The target is the polyketide cyclase / dehydrase and lipid transport protein from Wenxinia, or one domain of it.

Target sequence: MRVRLVRDFAVSPDRLWQSATDLGHLRRVCAGLVTFDDCVPREGRIAEGDRFDTVVRLFGRFPPQRYRMEVAELDDAGMRFRSEESGAGVRRWTHRLEVRPHPNGARMEETIDIDAGPATPLLALWARILYTIRGRRRARILAQGTA

Starting minibinder sequence: MRRRRIRRIRAFFDFLEAALSAFRSQLAEEAAEVDGDSPDARLRRREAREIDDEADDVAARLRRMLRRL

Here is the predicted structure of the unmutated complex.
């Protein structure tokens, strides 16, 4: 099942791309929704080939679940990456993200391909809500944290 | 299929639906609180409507699946 999100940001493509690959921003946009243990660094940028065998809590209330994330592709010049993820009841979660120039700023496009068996429709709805909230938070962070 | 397994599956989906409902309500409230016709206000209202439509489809699929358990 595929979820697609598109959002326009009033910042340069480079600033948006830096935010999209920043591990500190990842934790800020996920706060209260998904938490990660210390195996995911709190600062720095992702790089192609990075692997995180971490523990997550979904919805902030589920028991801790093992979760694997891999940055399978990352192209700084093209401002796009693909992560392959699994665990916590998810058989496959392929997250693709791309940043492009757009009038008055930049456009971020994301697709998430999800397989969670019978739970797939619920996880797809969860992904849409989660990534909508993340997008709103990212816009706020970028608007406030200029420079 | 055993009744205990069905109750555990149903309880899991009930929990997920409750959590998703809370987040849907938050998004809808934020969309309703933004007055005017700015691009951000229109985007928030569109996002909330799209999520509501998708949630209705998911709820229908879930109910059909649970009836077959």
């Amino acid at each position: 099942m595929r979820v697609r999100l598109v959002r326009d940001f009033a910042v340069s493509p480079d600033r948006l791309w830096q935010s999209a690959t920043d591990l500190g921003h990842l934790r800020r946009v996920c706060a209260g929704l998904v938490t990660f243990d210390d195996c995911v660094p709190r600062e720095g940028r992702i790089a192609e080939g990075d692997r995180f065998d971490t523990v997550v809590r979904l919805f902030g209330r589920f028991p801790p679940q093992r979760y694997r994330m891999e940055v399978a592709e990352l192209d700084d010049a093209g401002m796009r990456f693909r992560s392959e993820e699994s665990g916590a009841g998810v058989r496959r979660w392929t997250h693709r993200l791309e940043v492009r120039p757009h009038p008055n700023g930049a456009r971020m496009e994301e697709t998430i391909d999800i397989d969670a068996g019978p739970a797939t429709p619920l996880l797809a709805l969860w992904a849409r809500i989660l990534y909508t909230i993340r997008g709103r938070r990212r816009a706020r962070i970028l608007a406030q944290g200029t420079a | 299929m055993r009744r205990r397994r069905i109750r555990r599956i149903r309880a899991f989906f009930d929990f997920l639906e409750a959590a998703l409902s809370a987040f849907r309500s938050q998004l809808a409230e934020e969309a309703a609180e933004v007055d005017g016709d700015s691009p951000d206000a229109r985007l928030r209202r569109r996002e909330a409507r799209e999520i509501d439509d998708e949630a209705d489809d998911v709820a229908a699929r879930l109910r059909r699946m649970l009836r077959r358990l």

All structures and binding changes here come from computation, not experiment.

## Variant 1

Problem: On binder helix 2, E47 forms salt bridges with target R7 and R136, while R61 has no consistent partner. Does E47A+R61M improve predicted binding?

Solution: No, it is a large regression, and the starting design remains the current lead. The variant cannot be placed reliably on the target. Losing E47's charge may be responsible, though the two edits are not separated.

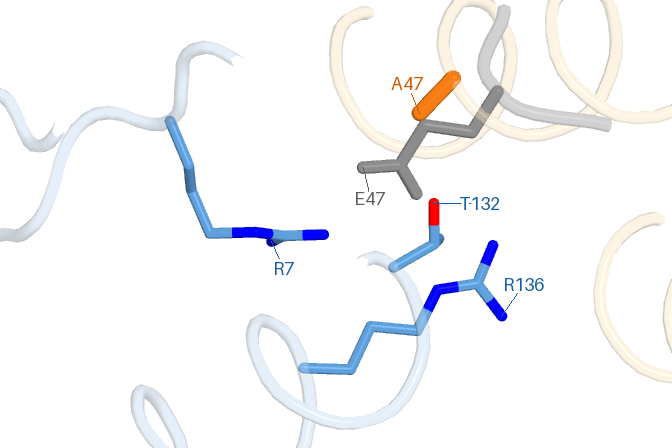
E47A, overlaid on the earlier pose near target R7, T132 and R136, with the old side chain gray, the new one orange and target residues blue. These views use one predicted model apiece and draw its polar contacts as dashes; the text counts only contacts that most of the models share.

## Variant 2

Problem: On binder helix 1, F13 touches target A119 and L122, and L20 touches target L125 and W126. On helix 2, R44 lies near like-charged target R136 and R140, and I51 meets target R128 and I129. Does F13R+L20W+R44I+I51L give better predicted affinity than the current lead has?

Solution: No, far poorer affinity. With no dependable bound structure, the new contacts are unknown. Adding charge and bulk against a nonpolar surface may spoil the fit.

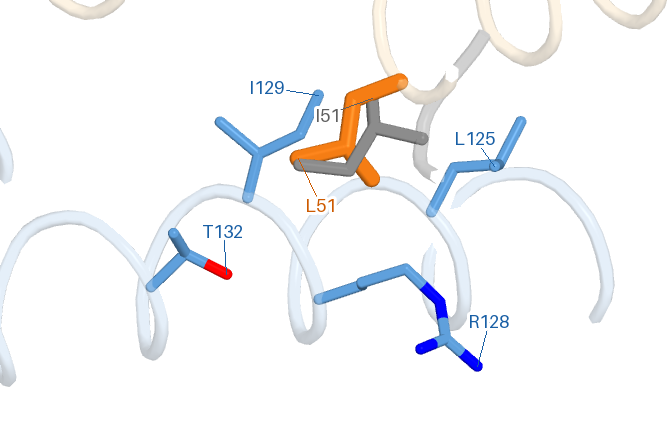
I51L beside target L125, R128, I129 and T132.

## Variant 3

Problem: On binder helix 2, L43 grazes target R7, E47 pairs with target R7 and R136, E54 meets target L125 and R128, and R61 lacks a regular contact. Is L43M+E47D+E54K+R61Q expected to make the binder stick better?

Solution: No, predicted binding is much worse. The binding geometry is uncertain, but lysine at 54 plausibly turns a salt bridge with target R128 into repulsion.

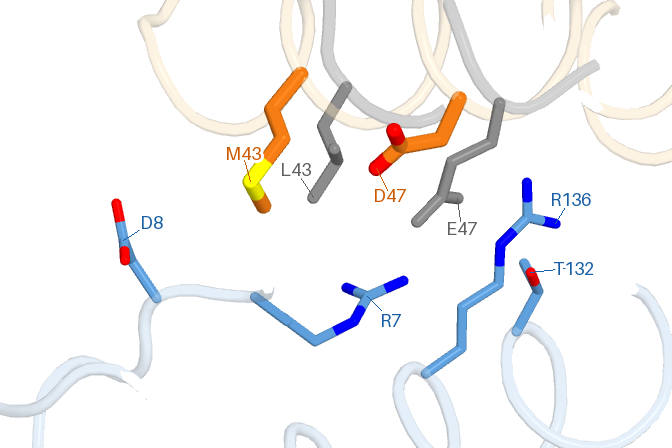
E47D+L43M, overlaid on the earlier pose near target R7, D8, T132 and R136.

## Variant 4

Problem: On binder helix 1, F12 and E17 have no settled partners, L16 touches target L122, and L20 touches target L125 and W126. Characterise the predicted effect of F12M+L16H+E17L+L20V on binding.

Solution: Strongly favourable, and all four edits enter the current lead. Binder M12 reaches target P118 and A119, while H16 nestles against target A119, L122, L123 and W126, hydrogen bonding to the tryptophan. Binder L17 meets target L122, V20 keeps the leucine's partners, and A19 and A22 gain target F62. Wider nonpolar coverage probably helps, although no single edit can take the credit.

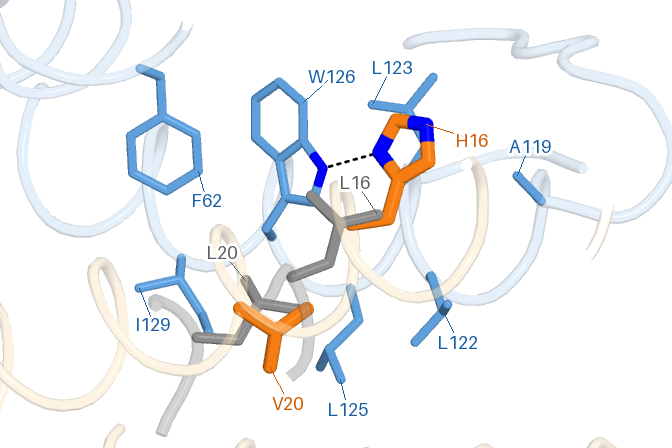
L16H+L20V near target A119, L122, L123, L125 and W126.

## Variant 5

Problem: On binder helix 2, I51 rests against target I129, and A55 against target L125. Is predicted binding tighter or looser after I51F+A55D?

Solution: Much looser, so both edits are dropped. Binder F51 touches target R128 and I129, and D55 stays against target L125. Holding a carboxylate beside leucine is probably costly, since it sheds water without gaining a polar partner.

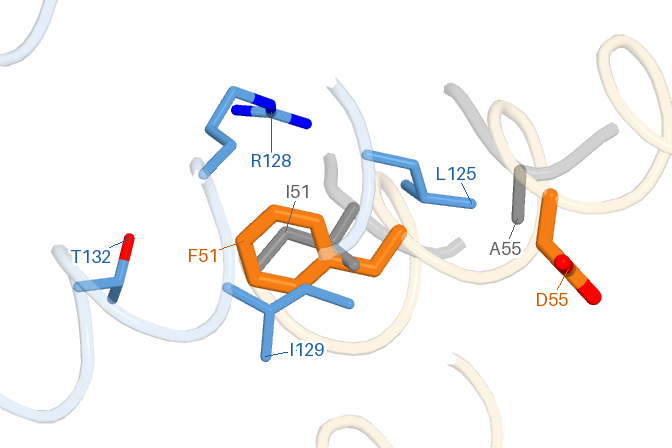
I51F+A55D beside target L125, R128, I129 and T132.

## Variant 6

Problem: On binder helix 1, D14 makes no lasting contact, L17 touches target L122, and L27 touches target I129 and I133. Does D14R+L17E+L27M represent an improvement in computed binding?

Solution: Yes, a large one, and this becomes the current lead. Yet binder R14 only brushes target F62, M27 only brushes target R136, and the restored E17 has no stable partner. These contacts do not explain the gain. It may arise as the binder shifts, bringing its F15 onto target F59 and L122 and its M12 onto target L122.

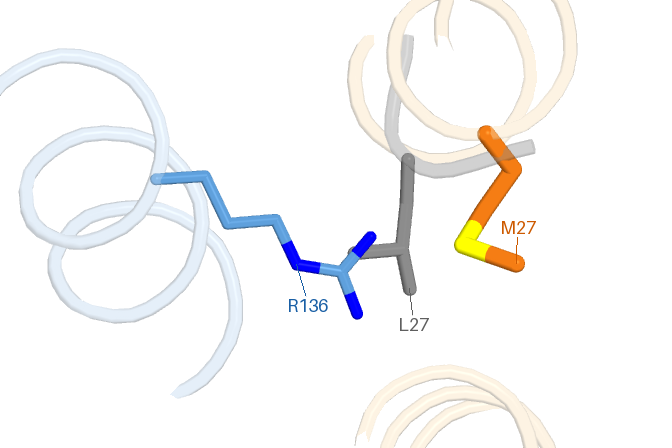
L27M near target R136, with the old binder overlaid on the new pose.

## Variant 7

Problem: On binder helix 2, I51 sits against target R128, I129 and T132, and V58 against target P121, L122 and L125. Does I51L+V58F give better modelled affinity than the current lead has?

Solution: No, poorer affinity, and neither edit is kept. Both positions retain their partners, but binder E54 and A55 lose their packing against target L125, and binder R61 leaves target P121. The larger phenylalanine may prop the helix away.

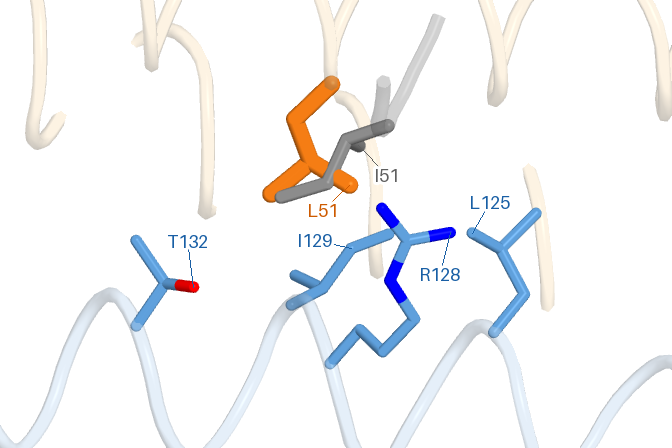
I51L among target L125, R128, I129 and T132.

## Variant 8

Problem: Binder E30, on helix 1, forms a salt bridge with target R136. On helix 2, V58 meets target P121, L122 and L125, and R61 touches that same proline. Is E30Y+V58L+R61Q predicted to make the binder stick better?

Solution: No, modelled binding is far worse, and the current lead stands. Binder Y30 lies against target I133 and R136 without the salt bridge. Binder L58 keeps valine's partners, but Q61 disengages and A55 leaves target L125. Lost charge pairing and crowding could both contribute.

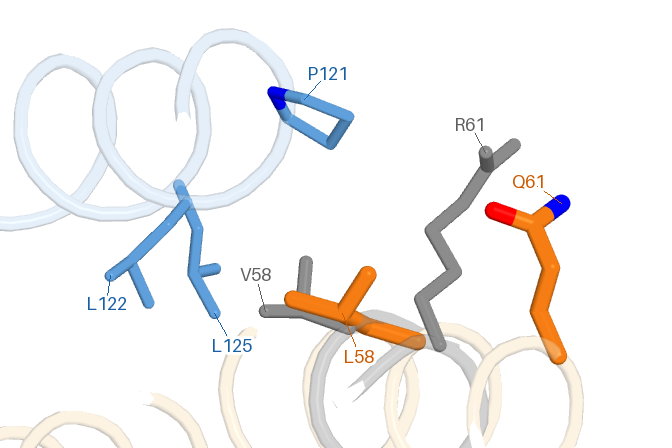
V58L+R61Q near target P121, L122 and L125.

## Variant 9

Problem: Binder V20, on helix 1, skims target I129. On helix 2, E54 leans on target L125 and forms a salt bridge with target R128. Characterise the computed effect of V20W+E54A on binding.

Solution: Strongly unfavourable, so the edits are discarded. Binder W20 still only skims target I129, while A54 has faint contact with target L125 and no salt bridge. The likely cost is a lost charge pair, with little return from the added ring.

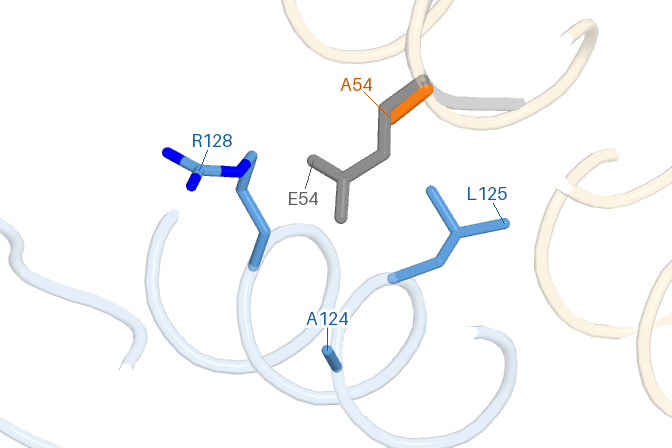
E54A beside target A124, L125 and R128.

## Variant 10

Problem: On binder helix 1, V20 and M27 graze target I129 and R136, respectively. On helix 2, I51 meets target R128, I129 and T132, and R61 meets target P121. Is modelled binding tighter or looser after V20A+M27I+I51F+R61L?

Solution: Far looser, and nothing carries forward. Binder A20 and L61 keep their predecessors' contacts, while I27 has no regular partner. Binder F51 trades target R128 and T132 for L125, which binder A55 no longer touches. The ring may fit poorly in isoleucine's place, though the other edits cloud that inference.

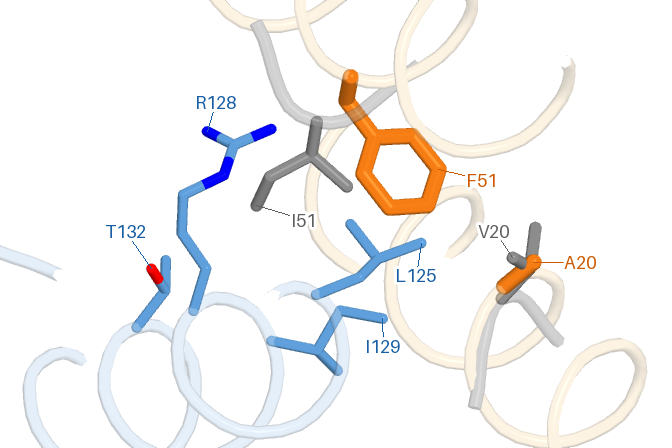
I51F+V20A near target L125, R128, I129 and T132.

## Variant 11

Problem: Binder F23, on helix 1, and I51, on helix 2, both touch target I129, with I51 also meeting target R128 and T132. Does F23L+I51T improve predicted binding?

Solution: No, it is a large regression and is set aside. Binder L23 reaches target I129 and I133, but T51 retains only a glancing contact with I129. The smaller, more polar threonine probably leaves this spot underfilled.

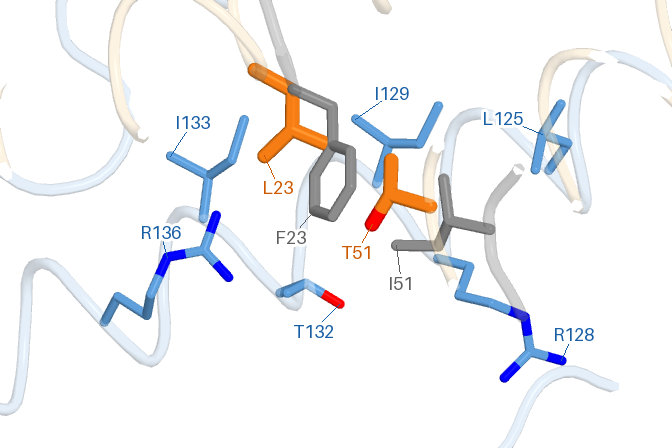
I51T+F23L near target R128, I129, T132 and I133.

## Variant 12

Problem: Binder H16, on helix 1, touches target L122, and binder R61, on helix 2, touches target P121. Does H16N+R61K give better computed affinity than the current lead has?

Solution: No, much poorer affinity, so the lead is unchanged. Both new residues keep those partners, leaving no obvious local explanation. Binder F15 loses target L122, and binder A18 loses target F59 and F62, suggesting that helix 1 sits less snugly.

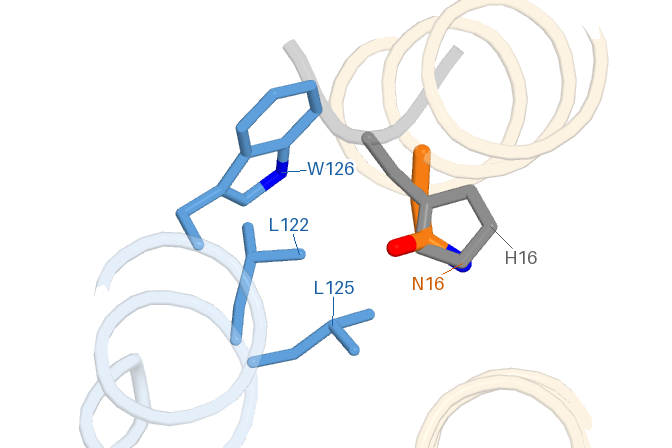
H16N beside target L122, L125 and W126.

## Variant 13

Problem: On binder helix 1, A19 touches target W126, A22 skims target L33, F59 and I133, and E30 pairs with target R136. On helix 2, E47 bridges target R7 and R136. Is A19I+A22G+E30D+E47D expected to make the binder stick better?

Solution: No, predicted binding is much worse, and the edits are dropped. The binder moves, with its I19 against target F59, F62 and W126 and its G22 grazing F59. Binder D30 switches to target R137 and R140, D47 bridges only to target R136, and F15 loses target L58, F59 and L122. Bulk at 19 may displace F15, and glycine may weaken the helix.

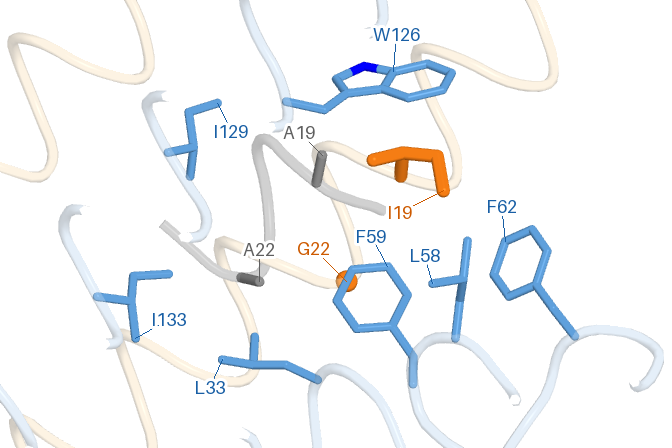
A19I+A22G near target L33, F59, F62, W126 and I133.

## Variant 14

Problem: On binder helix 1, M12 touches target A119 and L122, and H16 shares that leucine. On helix 2, L43 brushes target R7. Characterise the modelled effect of M12S+H16L+L43E on binding.

Solution: Strongly unfavourable, and the current lead stays. Binder S12 and E43 find no consistent partners, although L16 keeps target L122. The binder repositions, and its F15 loses target F59, L122 and W126. Removing methionine's long nonpolar side chain may loosen this end of the helix.

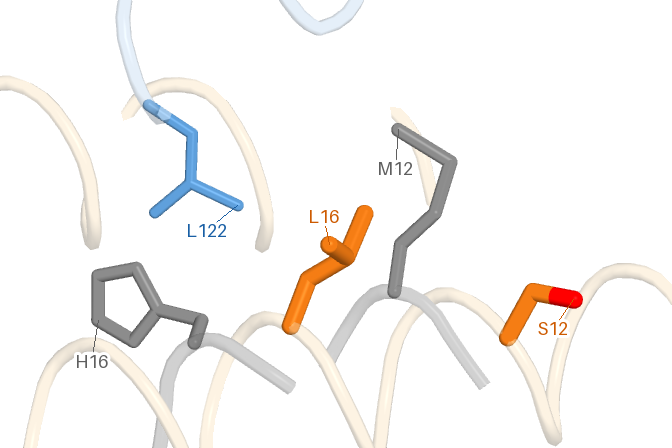
H16L+M12S near target L122, with the old binder overlaid on the new pose.

## Variant 15

Problem: On binder helix 1, F15 nestles among target L58, F59, F62, L122 and W126, while Q26 touches target I133. Is computed binding tighter or looser after F15V+Q26L?

Solution: Much looser, so neither edit is kept. Binder V15 reaches only target F62 and W126, while L26 spreads across target T132, I133 and R136. That added packing apparently cannot repay the loss of a ring from the aromatic cluster.

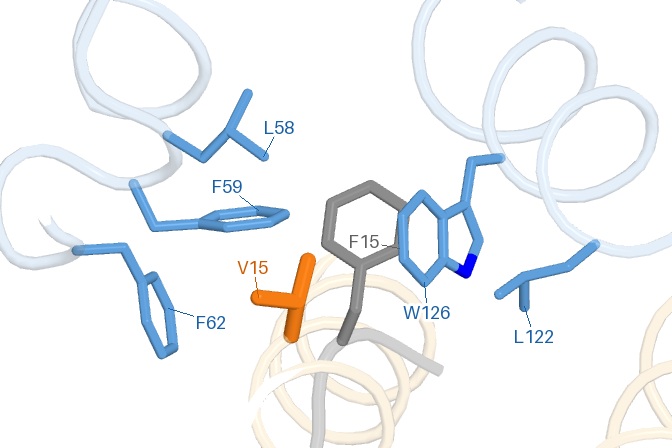
F15V among target L58, F59, F62, L122 and W126.

## Variant 16

Problem: Binder F23, on helix 1, rests on target I129, and binder L43, on helix 2, grazes target R7. Does F23N+L43Q represent an improvement in predicted binding?

Solution: No, it is about the same, and the current lead is retained. Binder N23 still meets target I129, and Q43 skims target V6 and R7. Neither position appears to need a large hydrophobic side chain, which points toward I51T as the main cost in variant 11.

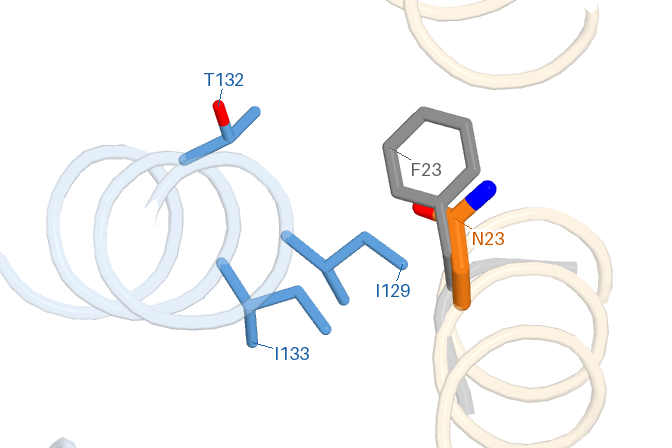
F23N beside target I129, T132 and I133.

## Variant 17

Problem: On binder helix 1, Q26 touches target I133, and E33 has no settled partner. Does Q26E+E33F give better predicted affinity than the current lead has?

Solution: Yes, better affinity, and both edits are kept. Binder E26 retains target I133 and adds a salt bridge with target R137, while F33 lies against target R140. Binder R44 also gains a backbone hydrogen bond with target R136. Arginine can pair with a carboxylate or stack against a ring, so either edit may contribute.

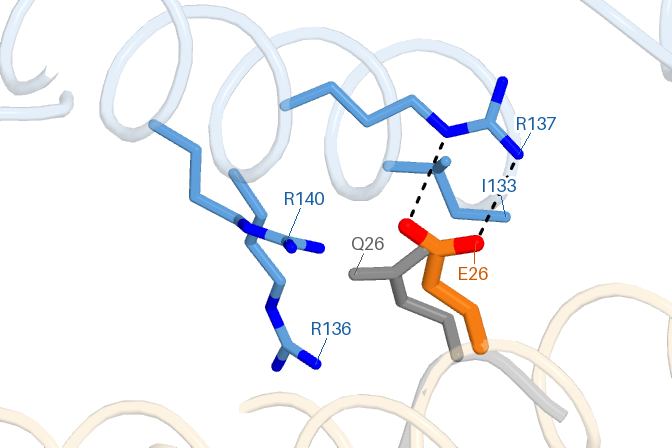
Q26E near target I133, R136, R137 and R140.

## What this target wants

The best design overall is variant 17, predicted to bind far better than the start. It carries F12M+D14R+L16H+L20V+Q26E+L27M+E33F, with position 17 back at its original glutamate.

Final sequence: MRRRRIRRIRAMFRFHEAAVSAFRSEMAEEAAFVDGDSPDARLRRREAREIDDEADDVAARLRRMLRRL

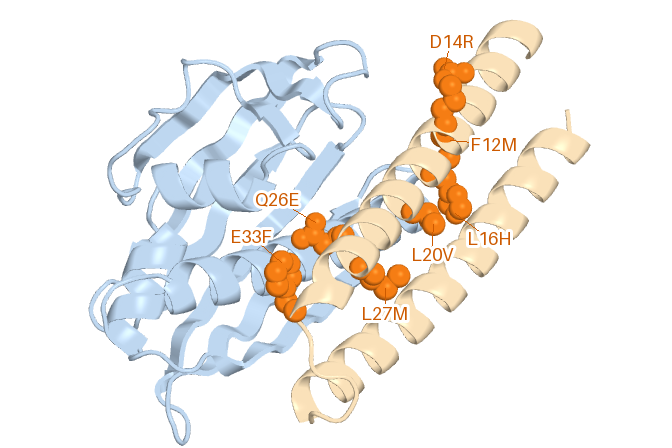
The final complex, with the target pale blue, the binder pale orange and side chains that differ from the start as orange spheres.

The predictions favour closely fitted nonpolar packing bordered by acidic side chains, although every variant combines edits, so individual roles are inferred. On binder helix 1, they favour aromatic F15 in the cluster around target F59, F62 and W126, with M12 and H16 beside target L122 and small alanines at binder positions 18, 19 and 22. On helix 2, they favour branched I51, small A55 and compact V58 along the target helix from P121 to T132.

Facing the target's arginines, the predictions favour binder glutamates: E26 for R137, E30 for R136, E47 for R7 and R136, and E54 for R128. Binder F33 offers a ring to target R140, while binder positions 23 and 43 appear to tolerate neutral polar residues.

The predictions argue against removing, shortening or reversing the acidic side chains at 30, 47 and 54, shrinking M12 or F15, replacing H16 or I51, enlarging A19 or V58, and putting a charge at 55.